# Minibinder substitutions against ZapA

The target was cell division protein ZapA from Thiothrix lacustris.

Target sequence: MNPTINTPEMQAIQEYRAQSSLMFDLKELYALVNVCRLALANQGQDETDTTSAVLMLTATRLFDLCEQQEVREKALELAAYPHLAEEVQS

Starting binder sequence: NKKKKKNKKKEKKSEKQKEEDKEEMEKNLKLLFKFMERRVKQEGEPDIIEYLRQSVRRLAEYSGFSPDQTERLIKFLAESYKKYKQ

Every structure and binding effect described here was computed, not measured.

## Helix 1 and helix 3 contacts

The first mutant of the starting template combined Leu32Val, Gln69Leu and Arg72Tyr. Binder Leu32 had rested against the target's own Leu32, Gln69 had touched target Leu40 and hydrogen-bonded to target Thr48, and Arg72 had hydrogen-bonded to target Gln43. Predicted binding was essentially unchanged, so the template stayed. Val32 added target Ala31, and Tyr72 kept its hydrogen bond while reaching target Ala39 and Leu40. Leu69 lay along target Glu47, Thr48 and Thr51 but could not hydrogen-bond through its side chain, and binder Leu59 lost target Leu55. Gains and losses may have cancelled.

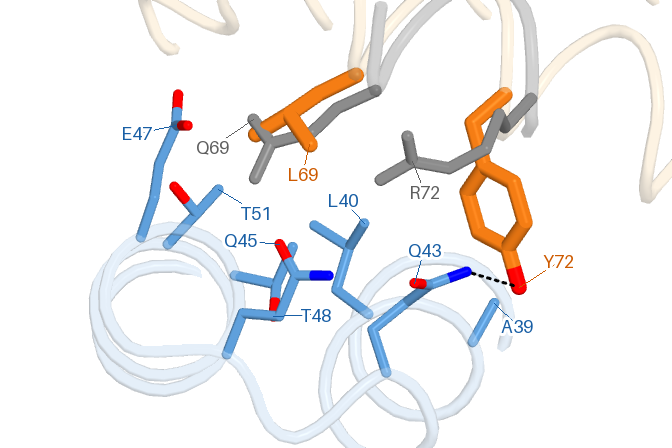
Gln69Leu and Arg72Tyr near target Leu40, Gln43 and Thr48, with old side chains in gray, new ones in orange and target residues in blue. These views use one predicted model apiece and draw its polar contacts as dashes; the description keeps to bonds found in a majority of the models.

The next mutant carried Lys13Tyr, Asp21Phe, Phe35Asn and Leu73Arg. Lys13 had only grazed target Asn42, while Asp21 had met target Leu38, Phe35 had covered target Phe24, Lys27 and Glu28, and Leu73 had sat on target Cys36 and Leu40. Predicted affinity decreased sharply, and no reliable complex could be modelled. Putting polar or charged groups in place of hydrophobic residues 35 and 73 was a plausible cause, though neither substitution was tested alone.

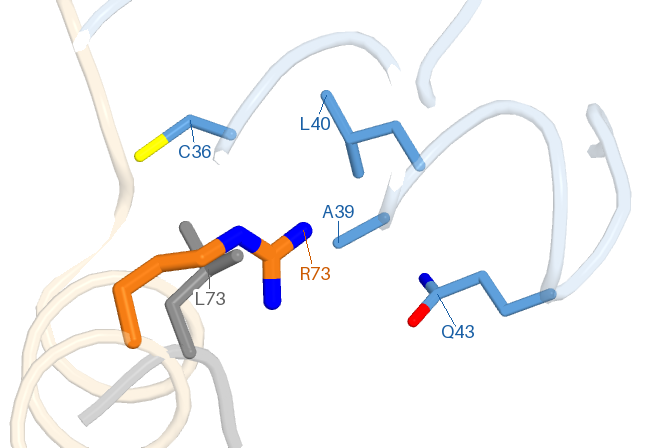
Leu73Arg beside target Cys36, Ala39, Leu40 and Gln43.

Leu32Tyr, Arg38Lys and Arg72Val altered the binder's contacts with target Leu32, Phe24 and Gln43, respectively. The mutant showed no clear change in predicted binding and was not kept. Tyr32 spread onto target Glu28 and Ala31, while binder Met36 lost target Glu28. Lys38 still lay against target Phe24, and Val72 touched target Gln43 without a hydrogen bond, suggesting that this bond was dispensable here.

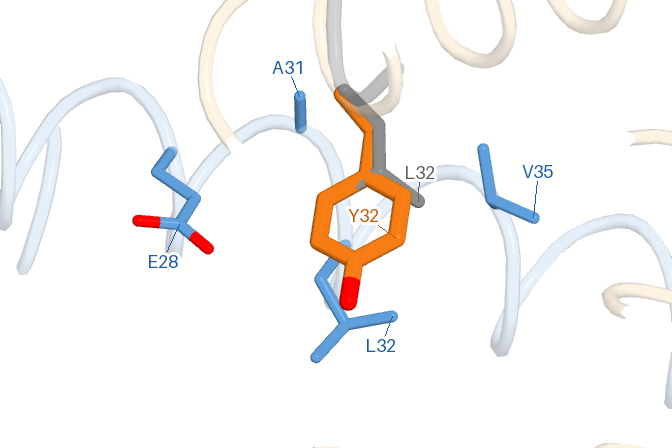
Leu32Tyr among target Glu28, Ala31, Leu32 and Val35.

Asn28Asp was tried alone, at a helix 1 position that had leaned on target Asn34. Predicted affinity stayed about level, and the template retained asparagine. Asp28 and binder Glu24 each gained a hydrogen bond to target Asn34, whose amide can donate to carboxylates, but binder Leu77 lost target Val35. The polar gains apparently brought no net benefit.

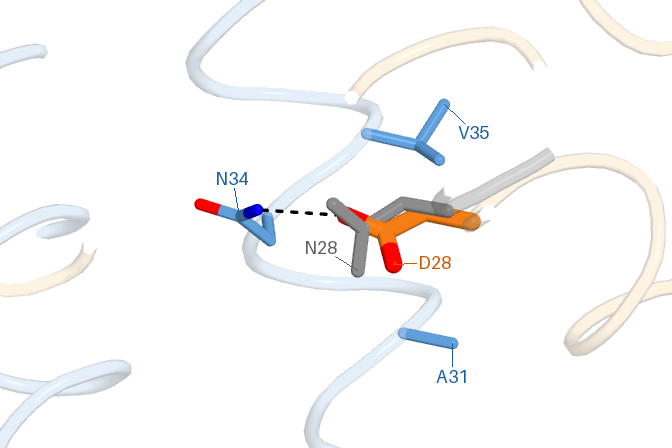
Asn28Asp near target Ala31, Asn34 and Val35.

Met25His, Asn28Tyr, Arg39Ile and Phe65Leu were then combined. Met25 had covered target Val35, Leu38 and Ala39, and Asn28 had adjoined target Asn34. Arg39 had formed salt bridges with target Asp25 and Glu28, and Phe65 had nestled against target Leu40, Thr51 and Leu55. Predicted binding was greatly reduced, with no trustworthy placement of the binder. Removing the charge at 39 while disturbing separate hydrophobic patches may have been too much, but the individual effects could not be separated.

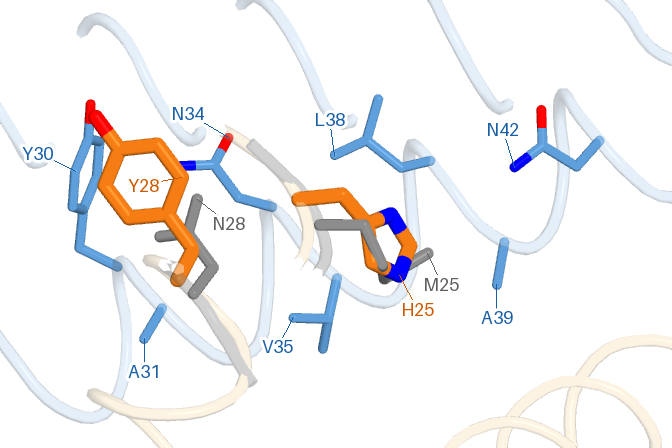
Met25His and Asn28Tyr, overlaid on the template's pose, near target Tyr30, Asn34, Val35 and Leu38.

Another mutant brought together Asp21Glu, Leu31Phe, Leu32Met and Arg38His. The old residues had touched target Leu38, Ala31 (faintly), Leu32 and Phe24, in that order. Predicted affinity decreased, and the mutant was dropped. Met32 and His38 kept their partners and Phe31 reached target Lys27, but Glu21 made no stable contact and binder Leu77 left target Val35. Poorer coverage of target Leu38 may have contributed.

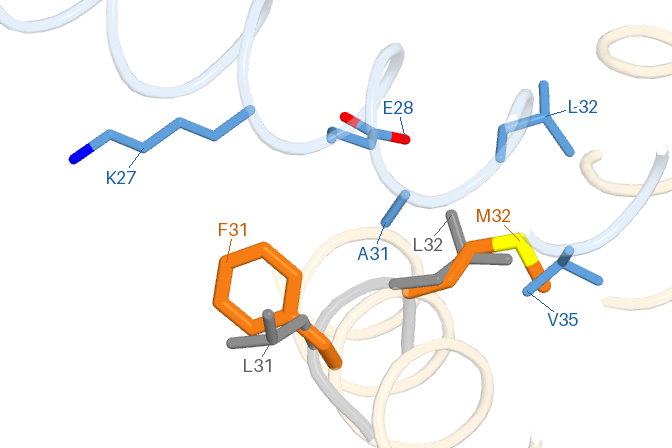
Leu32Met and Leu31Phe facing target Lys27, Ala31 and Leu32.

On helix 3, Gln69Trp, Arg72Glu and Leu73Phe replaced the hydrogen-bond partners of target Thr48 and Gln43 and the leucine on target Cys36 and Leu40. The result was reduced predicted binding. Trp69 took over target Cys36 and Leu40, Phe73 met target Val35, Cys36 and Ala39, and Glu72 had no lasting partner. Binder Leu59 lost target Val33 and Leu55, and binder Phe76 lost target Ala39, so the bulky rings may have pushed their neighbours off the surface.

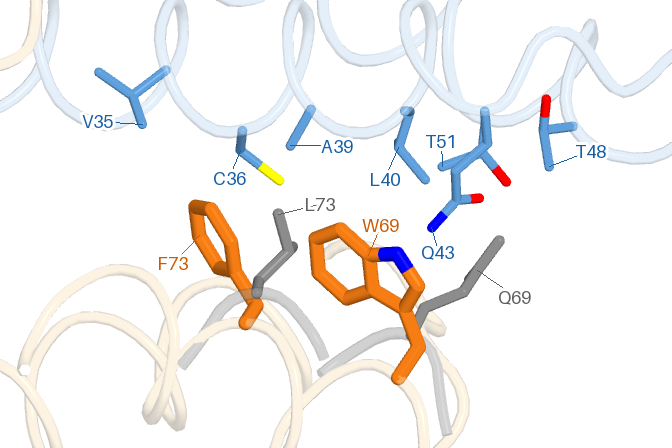
Gln69Trp and Leu73Phe near target Val35, Cys36, Ala39 and Leu40.

## Helix 2 and the acidic patch

Ser63Trp enlarged a helix 2 residue that had just brushed target Val54 and Leu55. Predicted affinity decreased with this single substitution. Trp63 reached target Val54 and Thr58, but binder Leu59 again lost target Val33 and Leu55, and binder Arg72 lost its hydrogen bond to target Gln43. The indole was probably too large to fit without shifting the rest of the interface.

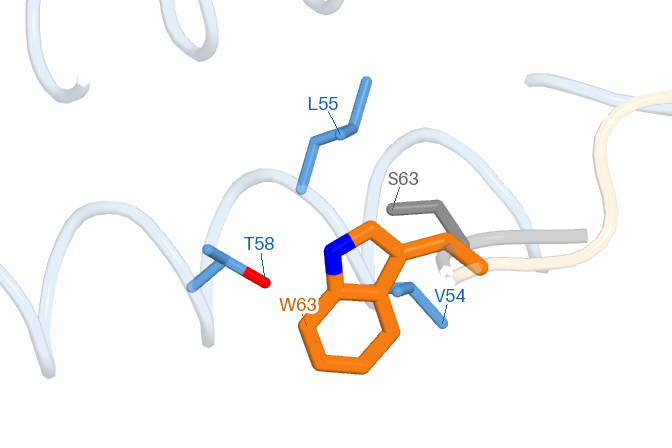
Ser63Trp opposite target Val54, Leu55 and Thr58.

Arg39Lys exchanged the basic residue that had paired with target Asp25 and Glu28. Predicted binding was improved, and this mutant became the template. Lys39 kept the salt bridge to target Asp25 and gave up the one to Glu28. A positive charge thus still faced the acidic patch, but the contacts did not explain the gain.

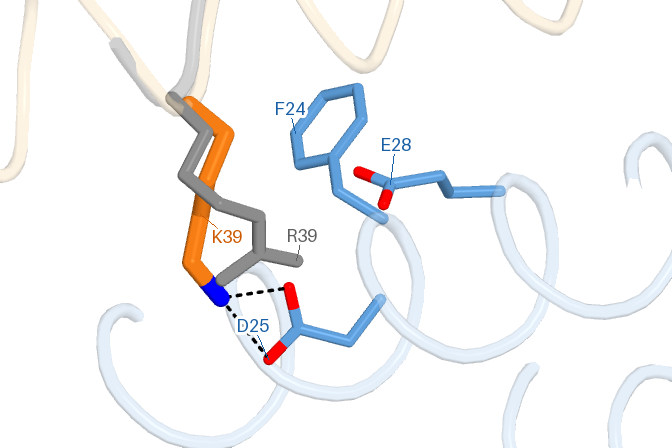
Arg39Lys near target Phe24, Asp25 and Glu28.

## Hydrophobic contacts along the target helices

The Lys39 template received Lys13Phe, Phe35Trp, Leu59Val and Leu77Ser. Lys13 had skimmed target Ala41, and Phe35 had covered target Phe24, Lys27 and Glu28. Leu59 had sat against target Leu32, Val33 and Cys36, and Leu77 against target Val35. Predicted affinity decreased steeply, leaving no dependable model of the complex. Shortening the leucines could have opened gaps, and tryptophan could have crowded position 35, but neither idea was tested separately.

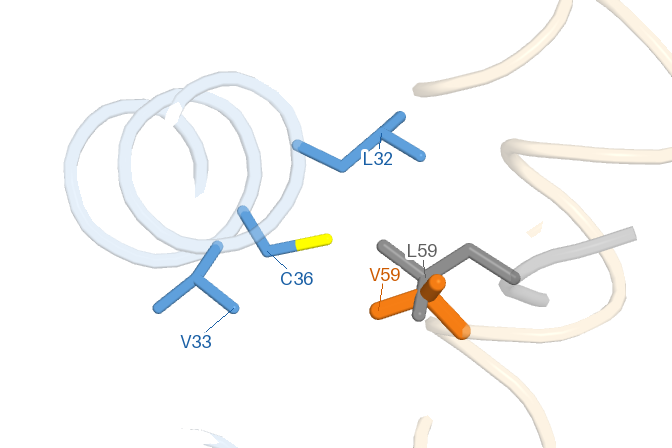
Leu59Val beside target Leu32, Val33 and Cys36.

Asp21Lys, Asn28Ile, Arg38Ile and Leu59Ser followed. Asp21 had touched target Leu38, Asn28 had hydrogen-bonded to target Asn34, Arg38 had lain on target Phe24, and Leu59 had covered target Leu32, Val33 and Cys36. A large reduction in predicted binding came with an uncertain binding position. Isoleucine's side chain cannot hydrogen-bond, and serine offers little to a hydrophobic patch, so either could have contributed.

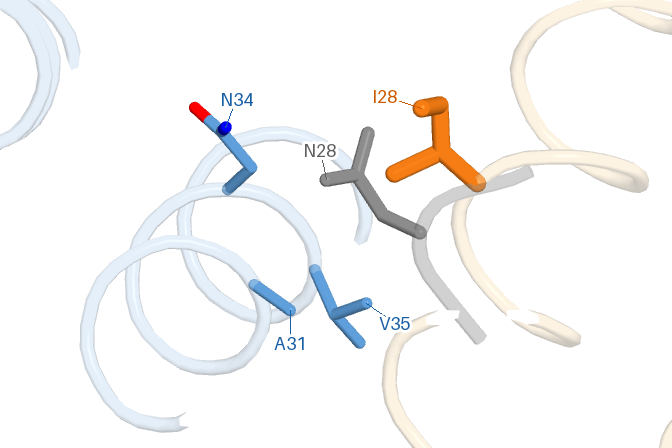
Asn28Ile, overlaid on the template's pose, near target Ala31, Asn34 and Val35.

Ser63Phe was tested alone, where the template's serine had made only glancing contact with target Leu55. Predicted binding was more or less unchanged, and the serine stayed. Phe63 lay across target Val54, Leu55 and Thr58 without costing contacts elsewhere. The smaller ring seemed easier to accommodate than tryptophan had been in the starting design, although the added contact gave no clear advantage.

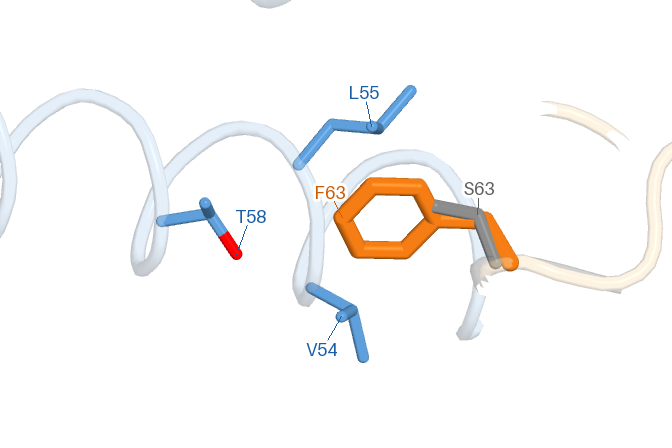
Ser63Phe opposite target Val54, Leu55 and Thr58.

The next mutant joined Asn28Asp, Phe35Leu and Ser63Phe. The old residues had hydrogen-bonded to target Asn34, covered target Phe24, Lys27 and Glu28, and grazed target Leu55, respectively. Predicted affinity increased, and all three substitutions entered the template. Asp28 kept the hydrogen bond and reached target Tyr30, Leu35 retained the phenylalanine's partners, and Phe63 met target Val33, Val54, Leu55 and Thr58. Elsewhere in the binder, Glu24 bonded to target Asn34 and Leu31 settled on target Ala31, while Phe65 lost target Cys36 and Leu77 loosened from target Val35. Asp28 and Phe63 had each been neutral alone, so the gain could have come from Leu35 letting helix 1 sit closer, or from the combination.

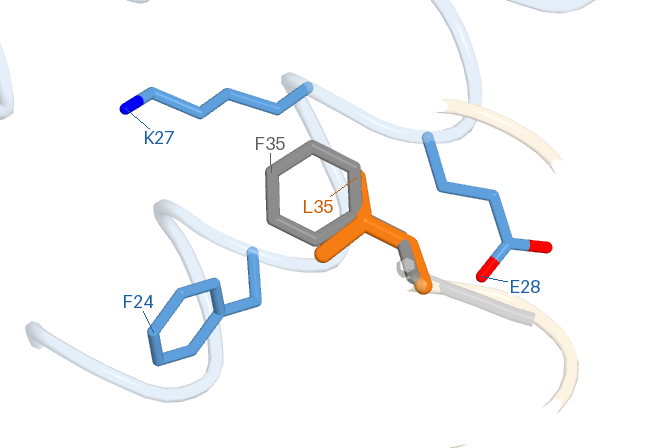
Phe35Leu facing target Phe24, Lys27 and Glu28.

## Around target Leu38 and Gln43

Glu24Ile, Arg72Ser and Leu77Ile were made on this template. Glu24 had hydrogen-bonded to target Asn34, formed a salt bridge with target Arg37 and touched target Leu38. Arg72 had bonded to target Gln43, and Leu77 had lightly met target Leu32 and Val35. Predicted affinity hardly moved, and the template was left as it was. Ile24 kept only target Leu38, Ser72 preserved the hydrogen bond, Ile77 sat on target Val35, and binder Phe65 regained target Cys36. Better hydrophobic packing may have offset the lost polar contacts.

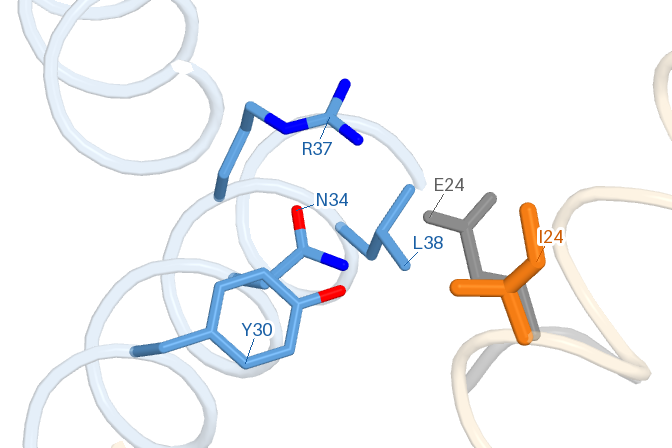
Glu24Ile near target Asn34, Arg37 and Leu38.

Asn7Tyr, Met25Leu, Lys39Arg and Phe76Asn came next. Asn7 had made no persistent contact, Met25 had covered target Val35, Leu38 and Ala39, Lys39 had paired with target Asp25, and Phe76 had touched target Ala39. This mutant improved predicted binding and became the template. Tyr7 also lacked a steady partner, Leu25 held target Val35 and Leu38, and Asn76 took over the hydrogen bond to target Gln43 from binder Arg72. Arg39 bridged target Asp25 and Glu28 and touched target Phe24. Binder Leu32 gained target Val35 and binder Ser55 gained target Leu32, although binder Met36 lost target Glu28 and binder Asp21 came near the like-charged target Glu47. A closer central fit was a possible reason. Since lysine had earlier outperformed arginine at 39, the restored arginine could not be assumed to be responsible.

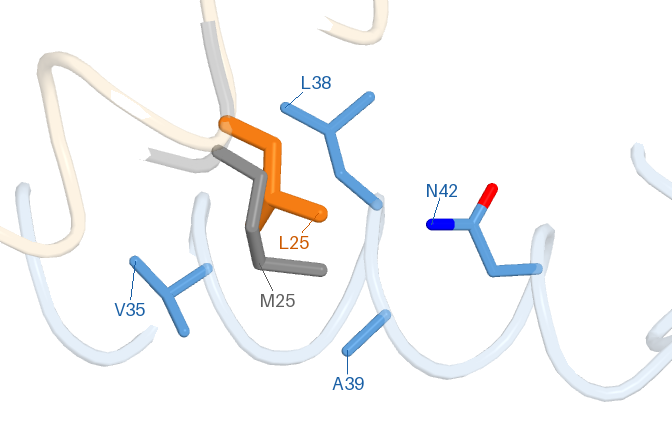
Met25Leu beside target Val35, Leu38 and Ala39.

Lys13Ala, Leu25Ile, Arg38Leu and Asn76Gln were then introduced. In the template, Lys13 had formed a salt bridge with target Glu47, Leu25 had covered target Val35 and Leu38, Arg38 had lain on target Phe24, and Asn76 had bonded to target Gln43. Predicted binding was strongly reduced, so none was kept. Leu38 and Gln76 preserved their contacts, and binder Arg72 bonded to target Gln43 again. However, Ala13 lost the salt bridge, binder Ile25 and Leu32 both lost target Val35, and binder Asp21 moved away from target Leu38 and Glu47. The missing charge and a poorer fit of the β-branched isoleucine were both plausible causes.

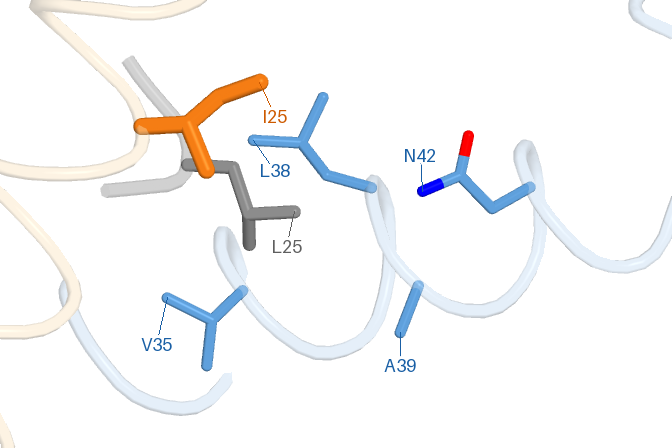
Leu25Ile beside target Val35, Leu38 and Ala39.

## The overall interface

The best design carried Asn7Tyr, Met25Leu, Asn28Asp, Phe35Leu, Ser63Phe and Phe76Asn, with position 39 back at arginine. Its predicted binding was greatly improved over the start, and its interface was modelled with confidence.

Final binder sequence: NKKKKKYKKKEKKSEKQKEEDKEELEKDLKLLFKLMERRVKQEGEPDIIEYLRQSVRRLAEYFGFSPDQTERLIKNLAESYKKYKQ

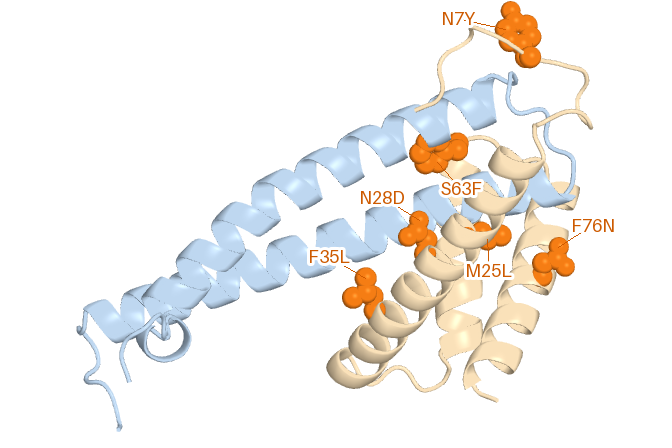
The whole final complex, with the target in pale blue, the binder in pale orange and side chains that differ from the start as orange spheres.

The predictions favored a hydrophobic centre built largely from leucine. Binder residues 25, 29, 31, 32 and 77 covered target Ala31, Leu32, Val35 and Leu38, while Leu59 and Leu73 met target Val33, Cys36 and Leu40. Binder Leu35 faced target Phe24, and Phe63 and Phe65 flanked target Leu55. Position 32 also tolerated valine or tyrosine, and position 72 accepted varied side chains.

Around that centre, the models favored lysine or arginine at 39 for the acidic patch of target Asp25 and Glu28, and retained Lys13 opposite target Glu47. Hydrogen-bonding side chains at 28 and 76 suited target Asn34 and Gln43.

The clearest thing to avoid was tryptophan at 63. Evidence from combined substitutions also argued against bulky rings at 69 and 73 together, polar residues at 35, 59 or 73, a shortened side chain at 59, histidine or isoleucine at 25, and removing the positive charge at 13, 38 or 39. Added contacts alone did not reliably increase predicted affinity, particularly when existing ones were displaced.